# Designing a nanobody against a small metal-binding protein

The target is the small metal-binding protein from Nitrosomonadaceae.

Target sequence: MKKPFSCSFIAFAFLAGCSTMDYATDEHEDKALQELGLAVRNAENEDAGGVIAHTEKAKKHLIEENHEHPYTQPFISIYGQFPKAEHDMETFEEMDKAIGEAKKGNFTRAAEAARRASVHLKQKAWSK

Starting nanobody, numbered sequentially along the chain: EVQLVESGGGLVQAGGSLRLSCVASGIIPSDAYLAWYRQPPGNERDWVATIDDGVAVYADSVKGRFTVSRDNAKNTLYLQMNSLEPEDTATYYCWDFDNKIWGQGTLVTVSS

This is the structural model for those sequences.
């Protein structure tokens, strides 16, 4: 059950002090992971509409995250700064694959793609 | 204290194979998120592969040649490297996302 924010004052003493838990950075990544998990469950139930809807919500959160916290400069580093951008690209590619496979009724492949998107998203977050 | 120890590196000719191991020396949860990275000489550290809950993802440069796996009973992450190329020459590191610790690395040198 969600509660109104701001702080539940005591519950946040170690988690954050209240204001830290309100920052959008962690919320968008967490929500995208939650939506990808729901996409996997919908694929297991062979619900193409659910796969598509939840995967699109995950994409929206990640687009908003990238807008709020840009990680990429448009240049090629000779020292391999590509991994964060690579994980971001792979996350979106796997989400598009999940949608495409769901439209074809290939729910095992849709679930696998949504799970790979989740792993890439976690890898992207490590790059901070 | 948790430490990660990589092993299995060495000198191999192009086309050869190696299997790397990463063993944790402390308590790592069975659902720990683990990855392989590599640092080529004179370059930054590049991501290689990650496994999470049995789902593996790979960098494009190693897809089809490398396989990551995890043996939770042995608290060990593996990287099987086949069809090695000189461009795979690097120090390979294990990373634990949850504890934010690196291993000390194992050197792989692939000669042409």
């Amino acid at each position: 059950m969600k509660k109104p924010f701001s702080c539940s004052f005591i519950a946040f003493a170690f988690l954050a002090g209240c204001s830290t838990m309100d920052y959008a950075t962690d919320e968008h990544e967490d929500k995208a992971l939650q939506e990808l998990g729901l996409a996997v469950r919908n694929a297991e139930n062979e619900d193409a509409g659910g796969v598509i809807a939840h995967t699109e919500k995950a994409k929206k959160h990640l687009i908003e995250e990238n807008h709020e916290h840009p990680y990429t400069q448009p240049f090629i580093s000779i020292y391999g700064q590509f991994p964060k951008a690579e994980h971001d690209m792979e996350t979106f590619e796997e989400m598009d694959k999940a949608i495409g496979e769901a439209k074809k009724g290939n729910f095992t492949r849709a679930a696998e793609a949504a799970r790979r998107a989740s792993v890439h998203l976690k890898q992207k977050a490590w790059s901070k | 204290e948790v430490q990660l120890v990589e092993s299995g590196g060495g000198l191999v000719q192009a086309g050869g194979s190696l299997r790397l191991s990463c063993v944790a020396s402390g308590i790592i949860p069975s659902d720990a998120y683990l990855a392989w990275y590599r640092q080529p000489p004179g370059n930054e550290r590049d991501w290689v592969a990650t496994i999470d809950d049995g789902v593996a993802v790979y960098a494009d440069s190693v897809k089809g040649r490398f396989t990551v796996s995890r043996d939770n009973a042995k608290n060990t992450l593996y990287l099987q490297m086949n069809s090695l190329e000189p461009e795979d020459t690097a120090t390979y590191y294990c990373w634990d996302f949850d504890n934010k610790i690196w291993g000390q690395g194992t050197l792989v040198t692939v000669s042409s």

Every structure and binding outcome here is computed by a predictive model, not measured.

## Side chains in CDR1 and CDR3

Does Y33→T make the nanobody bind better? Y33 sits in CDR1, and its contacts are unknown because the starting design has no reliable pose.

Prediction: yes, binding goes up. T33 just brushes target K122, which hardly explains the gain; a smaller residue may simply ease docking in this sequence. This variant becomes the working design.

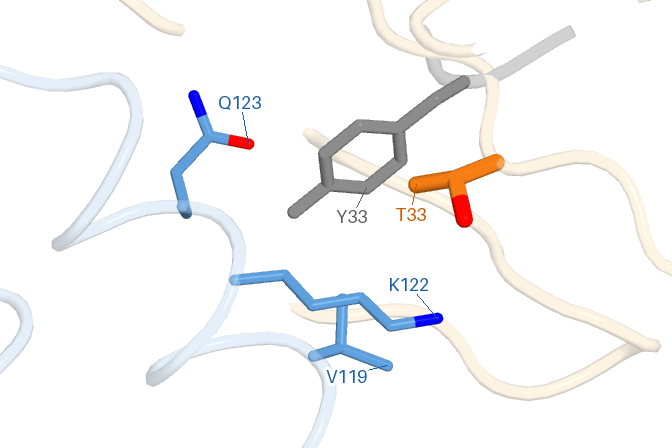
Y33→T near target V119, K122 and Q123, with the old side chain gray, the new one orange and target residues blue. The close-ups each come from a single predicted structure, whose polar contacts are dashed; a bond that most other predictions lack is treated as absent in the text.

Is W95→L an improvement or a regression? This CDR3 tryptophan rests against target W126.

Prediction: neither; it performs on par. Leucine only grazes W126, but binder F97 picks up contact with target K122, perhaps compensating. The working design keeps W95.

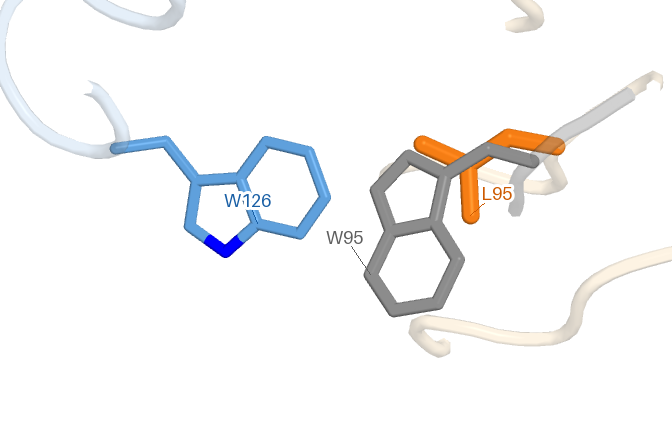
W95→L beside target W126.

## CDR2 and neighbouring loops

If we make V55→Y, do we lose affinity? V55, in CDR2, lies against target R115 and R116.

Prediction: yes, affinity falls sharply. The model no longer settles on a pose. A compact valine can nestle against the hydrocarbon stems of arginines, where a large ring may not fit. V55 stays.

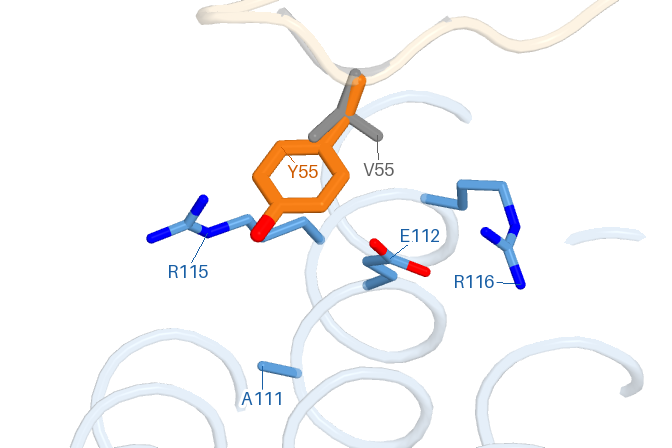
V55→Y laid onto the earlier design's pose, near target A111, E112, R115 and R116.

Does V55→P help binding? It replaces the same valine against target R115 and R116.

Prediction: no, it binds far worse, again without a reliable pose. Proline is compact, but it restricts the backbone and lacks an amide hydrogen, so it may distort the loop. We keep valine.

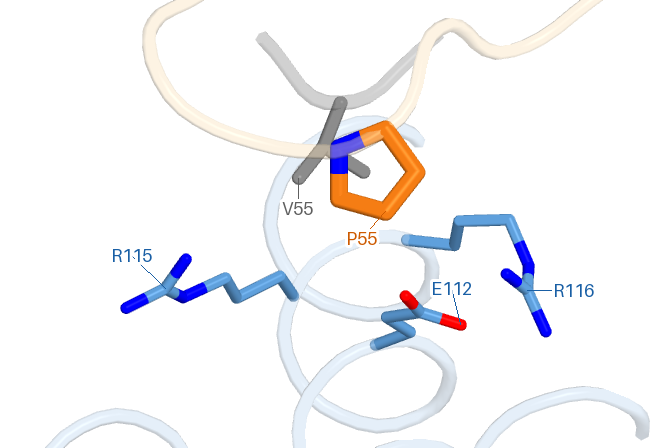
V55→P laid onto the earlier design's pose, near target E112, R115 and R116.

How does D31→N with D52→Y compare with the working design? D31, in CDR1, has no consistent target contact. D52, in CDR2, touches target V119 and forms a salt bridge with target K122.

Prediction: an improvement. N31 still makes no lasting contact, while Y52 spreads over target R115, S118 and V119. Binder T33 now packs against and hydrogen-bonds to K122, binder D53 meets R115, and binder D60 is no longer close to the like-charged target E90.

Broad coverage of the helix plausibly outweighs the lost salt bridge, though neither substitution is tested alone. Both carry forward.

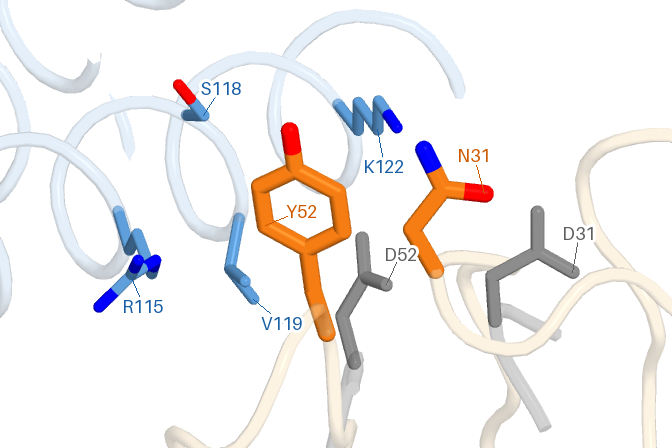
D52→Y and D31→N, with target R115, S118, V119 and K122.

Does combining Y52→I and F97→W cost affinity? Y52 covers target R115, S118 and V119, while F97 in CDR3 contacts target K122, Q123 and W126.

Prediction: yes, a great deal, and no dependable pose remains. Isoleucine may cover too little or tryptophan may crowd its site; the pair cannot tell us which. Neither is kept.

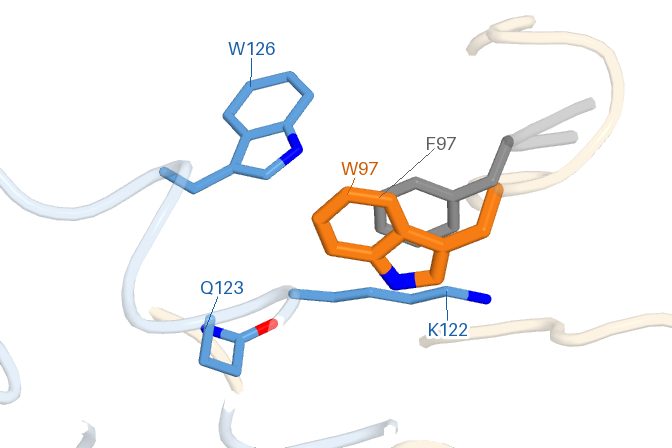
F97→W beside target K122, Q123 and W126.

Do Y52→R and V57→P strengthen binding? Y52 lies on target R115, S118 and V119, and V57, also in CDR2, on target R116, V119 and H120.

Prediction: no, binding is much weaker, with no trustworthy pose. Arginine brings positive charge to an already positive surface, and proline could bend the loop. Either might be responsible, and both are dropped.

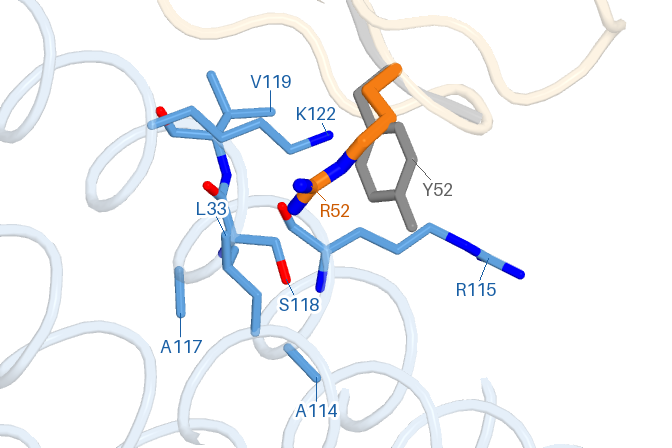
Y52→R laid onto the earlier design's pose, near target L33, A114, R115, A117, S118, V119 and K122.

Is A56→K a step forward or back? This CDR2 alanine makes only glancing contact with target R116.

Prediction: a large step back. K56 finds no stable partner on the target. Repulsion from nearby arginines is possible, but the contacts don't explain a drop this big. A56 stays.

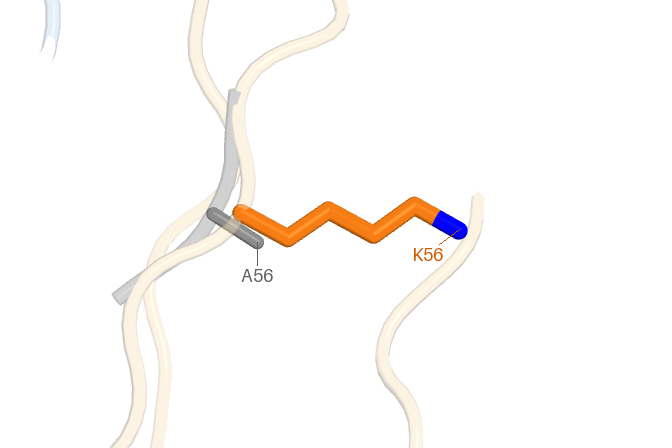
A56→K, with no target residue close enough to be drawn.

If we make Y52→F and V55→S, does affinity suffer? Y52 contacts target R115, S118 and V119, and V55 now sits against target E112, R115 and R116.

Prediction: yes, severely, and the pose becomes uncertain. Phenylalanine removes a hydroxyl, while serine gives up valine's nonpolar surface. Their effects cannot be separated, so this doesn't show that the hydroxyl matters. The working design is unchanged.

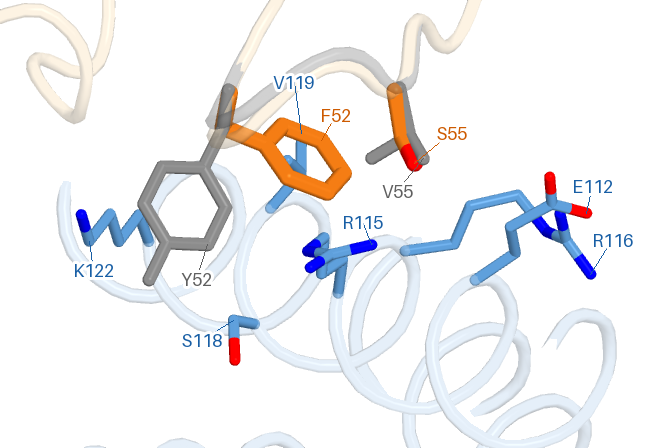
Y52→F and V55→S laid onto the earlier design's pose, near target E112, R115, R116, S118, V119 and K122.

## The target helix from R115 to W126

Does T33→Y, which restores the starting residue, improve binding? T33 currently leans on target K122 and hydrogen-bonds to it.

Prediction: yes, binding rises. The hydrogen bond goes, but the ring covers target S118, V119 and K122. Binder framework residues Y37 and W102 also gain packing against target W126.

Moving away from tyrosine helped earlier, so its value appears to depend on context. With N31 and Y52 present, the nanobody may sit so that the ring can lie along the helix. This is the new working design.

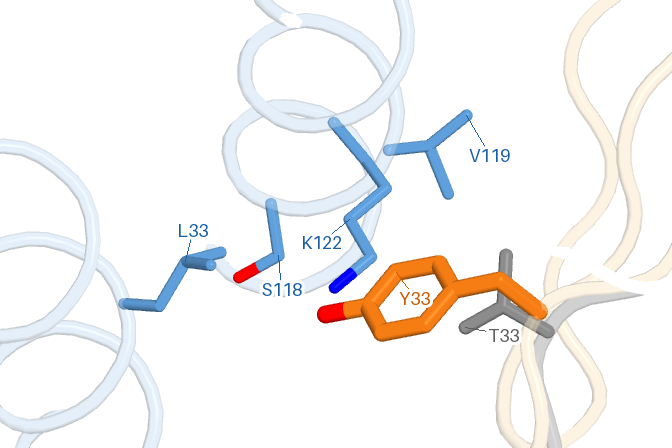
T33→Y beside target L33, S118, V119 and K122.

Is Y52→N a gain or a loss for binding? The tyrosine spans target R115, S118 and V119.

Prediction: a loss. Asparagine only skims V119, and binder Y33, Y37 and D53 lose their packing on target S118, W126 and R115, respectively. Binder W47 gains a hydrogen bond to target Q123 and binder K100 reaches W126, apparently without making up the difference. The ring seems to help seat other residues as well as itself, and it stays.

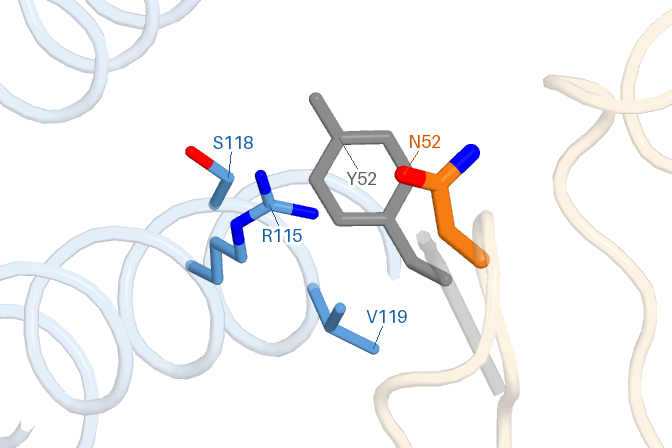
Y52→N beside target R115, S118 and V119.

Do we give up affinity with A35→I? This CDR1 alanine lightly touches target Q123.

Prediction: yes, affinity drops steeply. Isoleucine touches Q123 no more than alanine does, while binder Y52 loses target S118 and binder W102 loses target W126. The extra bulk may push neighbouring side chains out of place. We keep A35.

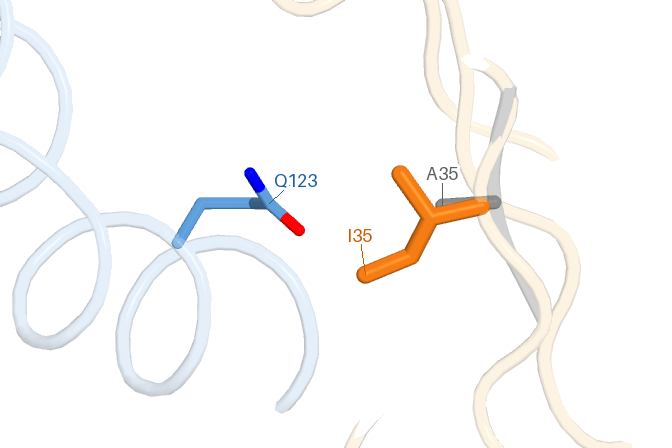
A35→I near target Q123, with the old binder laid onto the new pose.

Does F97→H tighten binding? F97 is packed against target K122 and W126.

Prediction: no, it binds far worse. Histidine keeps W126 but loses K122, and the nanobody shifts. Binder Y33 trades target S118 for W126, binder Y37 leaves W126, and binder Y52 leaves target R115. Target E90 gains a salt bridge with binder K63 but also comes close to the negative binder D60.

A smaller, more polar ring probably suits the lysine stem and tryptophan less well. F97 is retained.

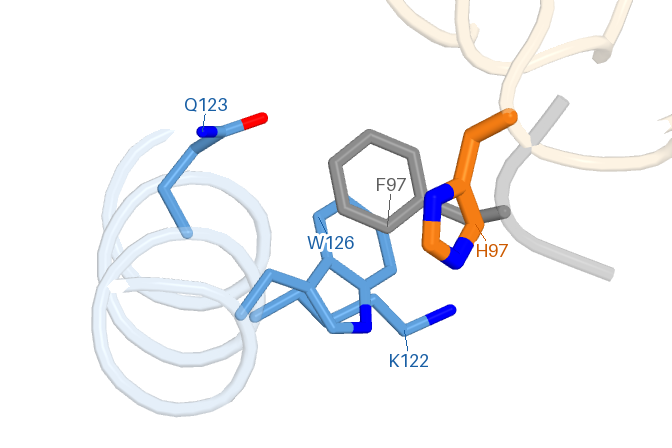
F97→H beside target K122, Q123 and W126.

Does Y52→K count as an improvement or a regression? Again, the outgoing ring covers target R115, S118 and V119.

Prediction: a regression. Lysine makes only slight contact with V119, and the contacts gained and lost elsewhere match those of the asparagine variant. That similarity suggests the missing ring matters more than the added charge. Y52 stays.

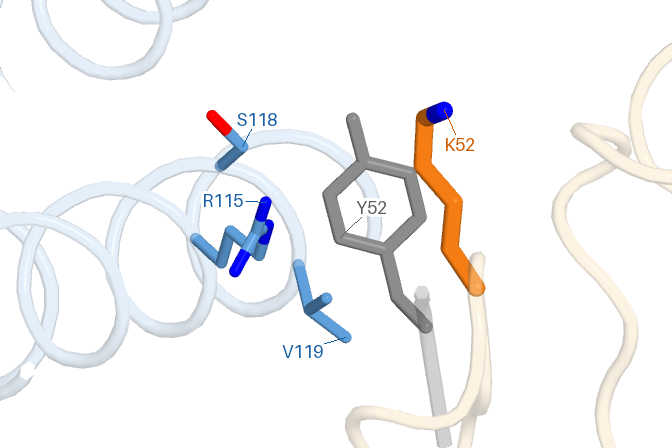
Y52→K beside target R115, S118 and V119.

## Contacts across the three CDRs

With tyrosines now at binder positions 33 and 52, does V55→Y cost affinity? The valine contacts target E112, R115 and R116.

Prediction: yes, heavily. This time there is a pose, in which Y55 touches E112 and R115 but not R116. Binder Y52 and D53 lose their packing on R115, and binder Y37 loses target W126. Binder W47 and K100 gain contacts with target Q123 and W126, respectively. The bulky ring seems to displace its neighbours, so valine remains.

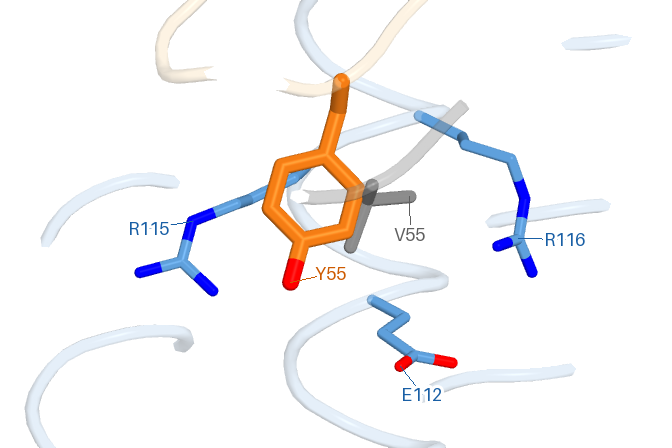
V55→Y beside target E112, R115 and R116.

Do Y33→D and V57→I make a better binder? Y33 lies across target S118, V119 and K122, and V57 against target V119 and H120.

Prediction: no, binding is much poorer. D33 forms a salt bridge with K122 and I57 adds target R116, but the pose moves. Binder Y52 loses target R115 and S118, binder F97 loses K122, and binder D60 approaches the like-charged target E90.

Either substitution could drive the shift, and the new salt bridge is not enough to offset it. Neither carries forward.

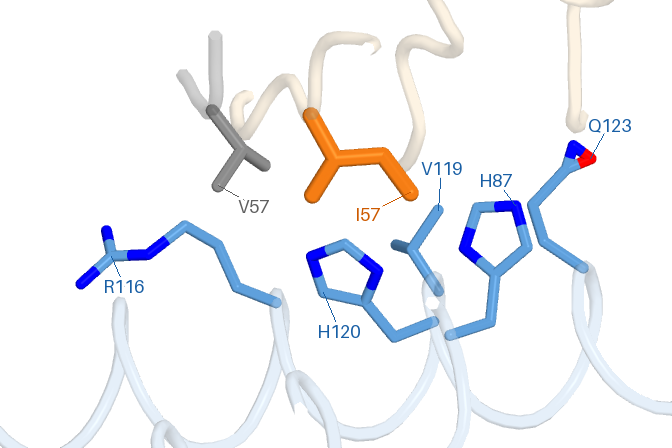
V57→I beside target H87, R116, V119, H120 and Q123.

Is Y33→Q an advance on the working design or a setback? It replaces the ring on target S118, V119 and K122.

Prediction: a major setback, leaving no reliable pose. A flexible, polar glutamine presumably supplies neither tyrosine's flat surface nor threonine's compact fit. We keep Y33.

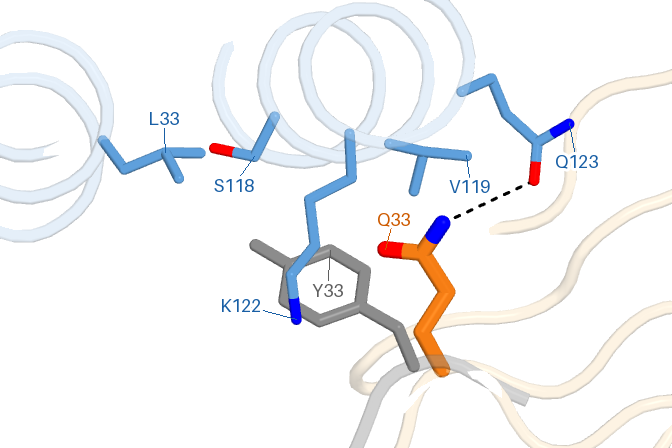
Y33→Q beside target L33, S118, V119, K122 and Q123.

If we make F97→S, do we lose affinity? The phenylalanine bridges target K122 and W126.

Prediction: yes, by a wide margin. Serine scarcely reaches either, and binder Y37 and W102 both come away from W126. As with histidine, losing the nonpolar ring appears to loosen the surrounding cluster. F97 stays.

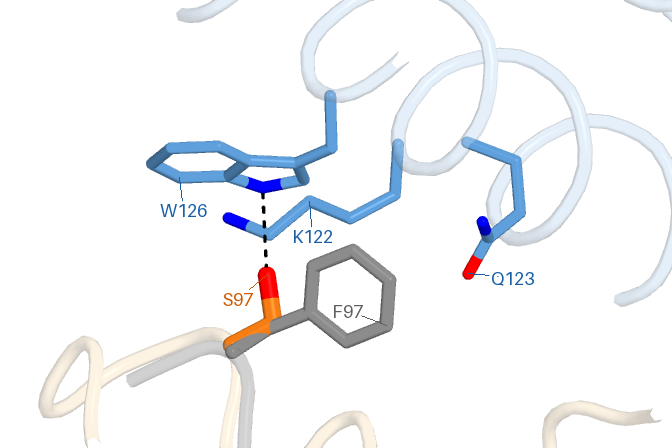
F97→S beside target K122, Q123 and W126.

## What this target wants

The best design is the one reached with T33→Y. It differs from the start only by D31→N and D52→Y, yet is predicted to bind far better, with moderate confidence in the modelled interface.

Final sequence: EVQLVESGGGLVQAGGSLRLSCVASGIIPSNAYLAWYRQPPGNERDWVATIYDGVAVYADSVKGRFTVSRDNAKNTLYLQMNSLEPEDTATYYCWDFDNKIWGQGTLVTVSS

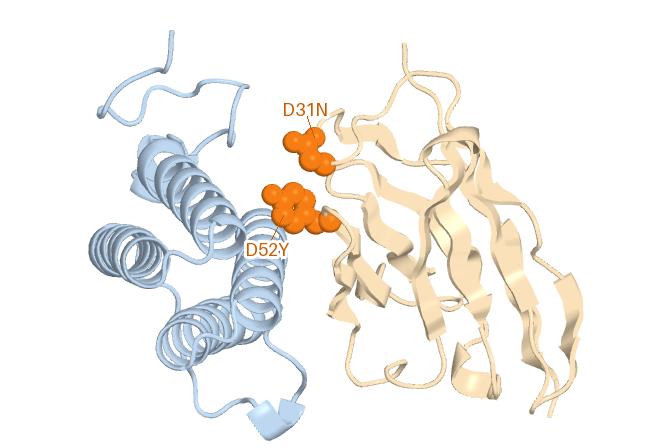
The whole final complex, with the target pale blue, the binder pale orange and the side chains that differ from the start as orange spheres.

The predictions favor broad, close packing along the target helix from E112 to W126. Tyrosines at binder positions 33 and 52 together cover target R115, S118, V119 and K122, although Y33 is favored only once N31 and Y52 are present. Compact valines at binder positions 55 and 57 cover target E112, R115, R116, V119 and H120.

Target W126 gathers an aromatic cluster of binder Y37, W95, F97 and W102. Phenylalanine is the preferred residue of those tried at 97, while 95 tolerates leucine in an earlier design.

The remaining contacts are modelled but were never probed by substitution. Binder D53 and E44 form salt bridges with target R115 and K128, respectively. Binder Y37 and T50 hydrogen-bond to target Q123, and binder W47 rests on target H87 and Q123.

In the binder, the predictions argue against extra bulk at 35 and 55, proline at 55, lysine at 56, and swapping the rings at 33, 52 and 97 for the polar or charged residues tried in the final design. They favor keeping the nonpolar coverage intact, even where giving it up would add a salt bridge or hydrogen bond.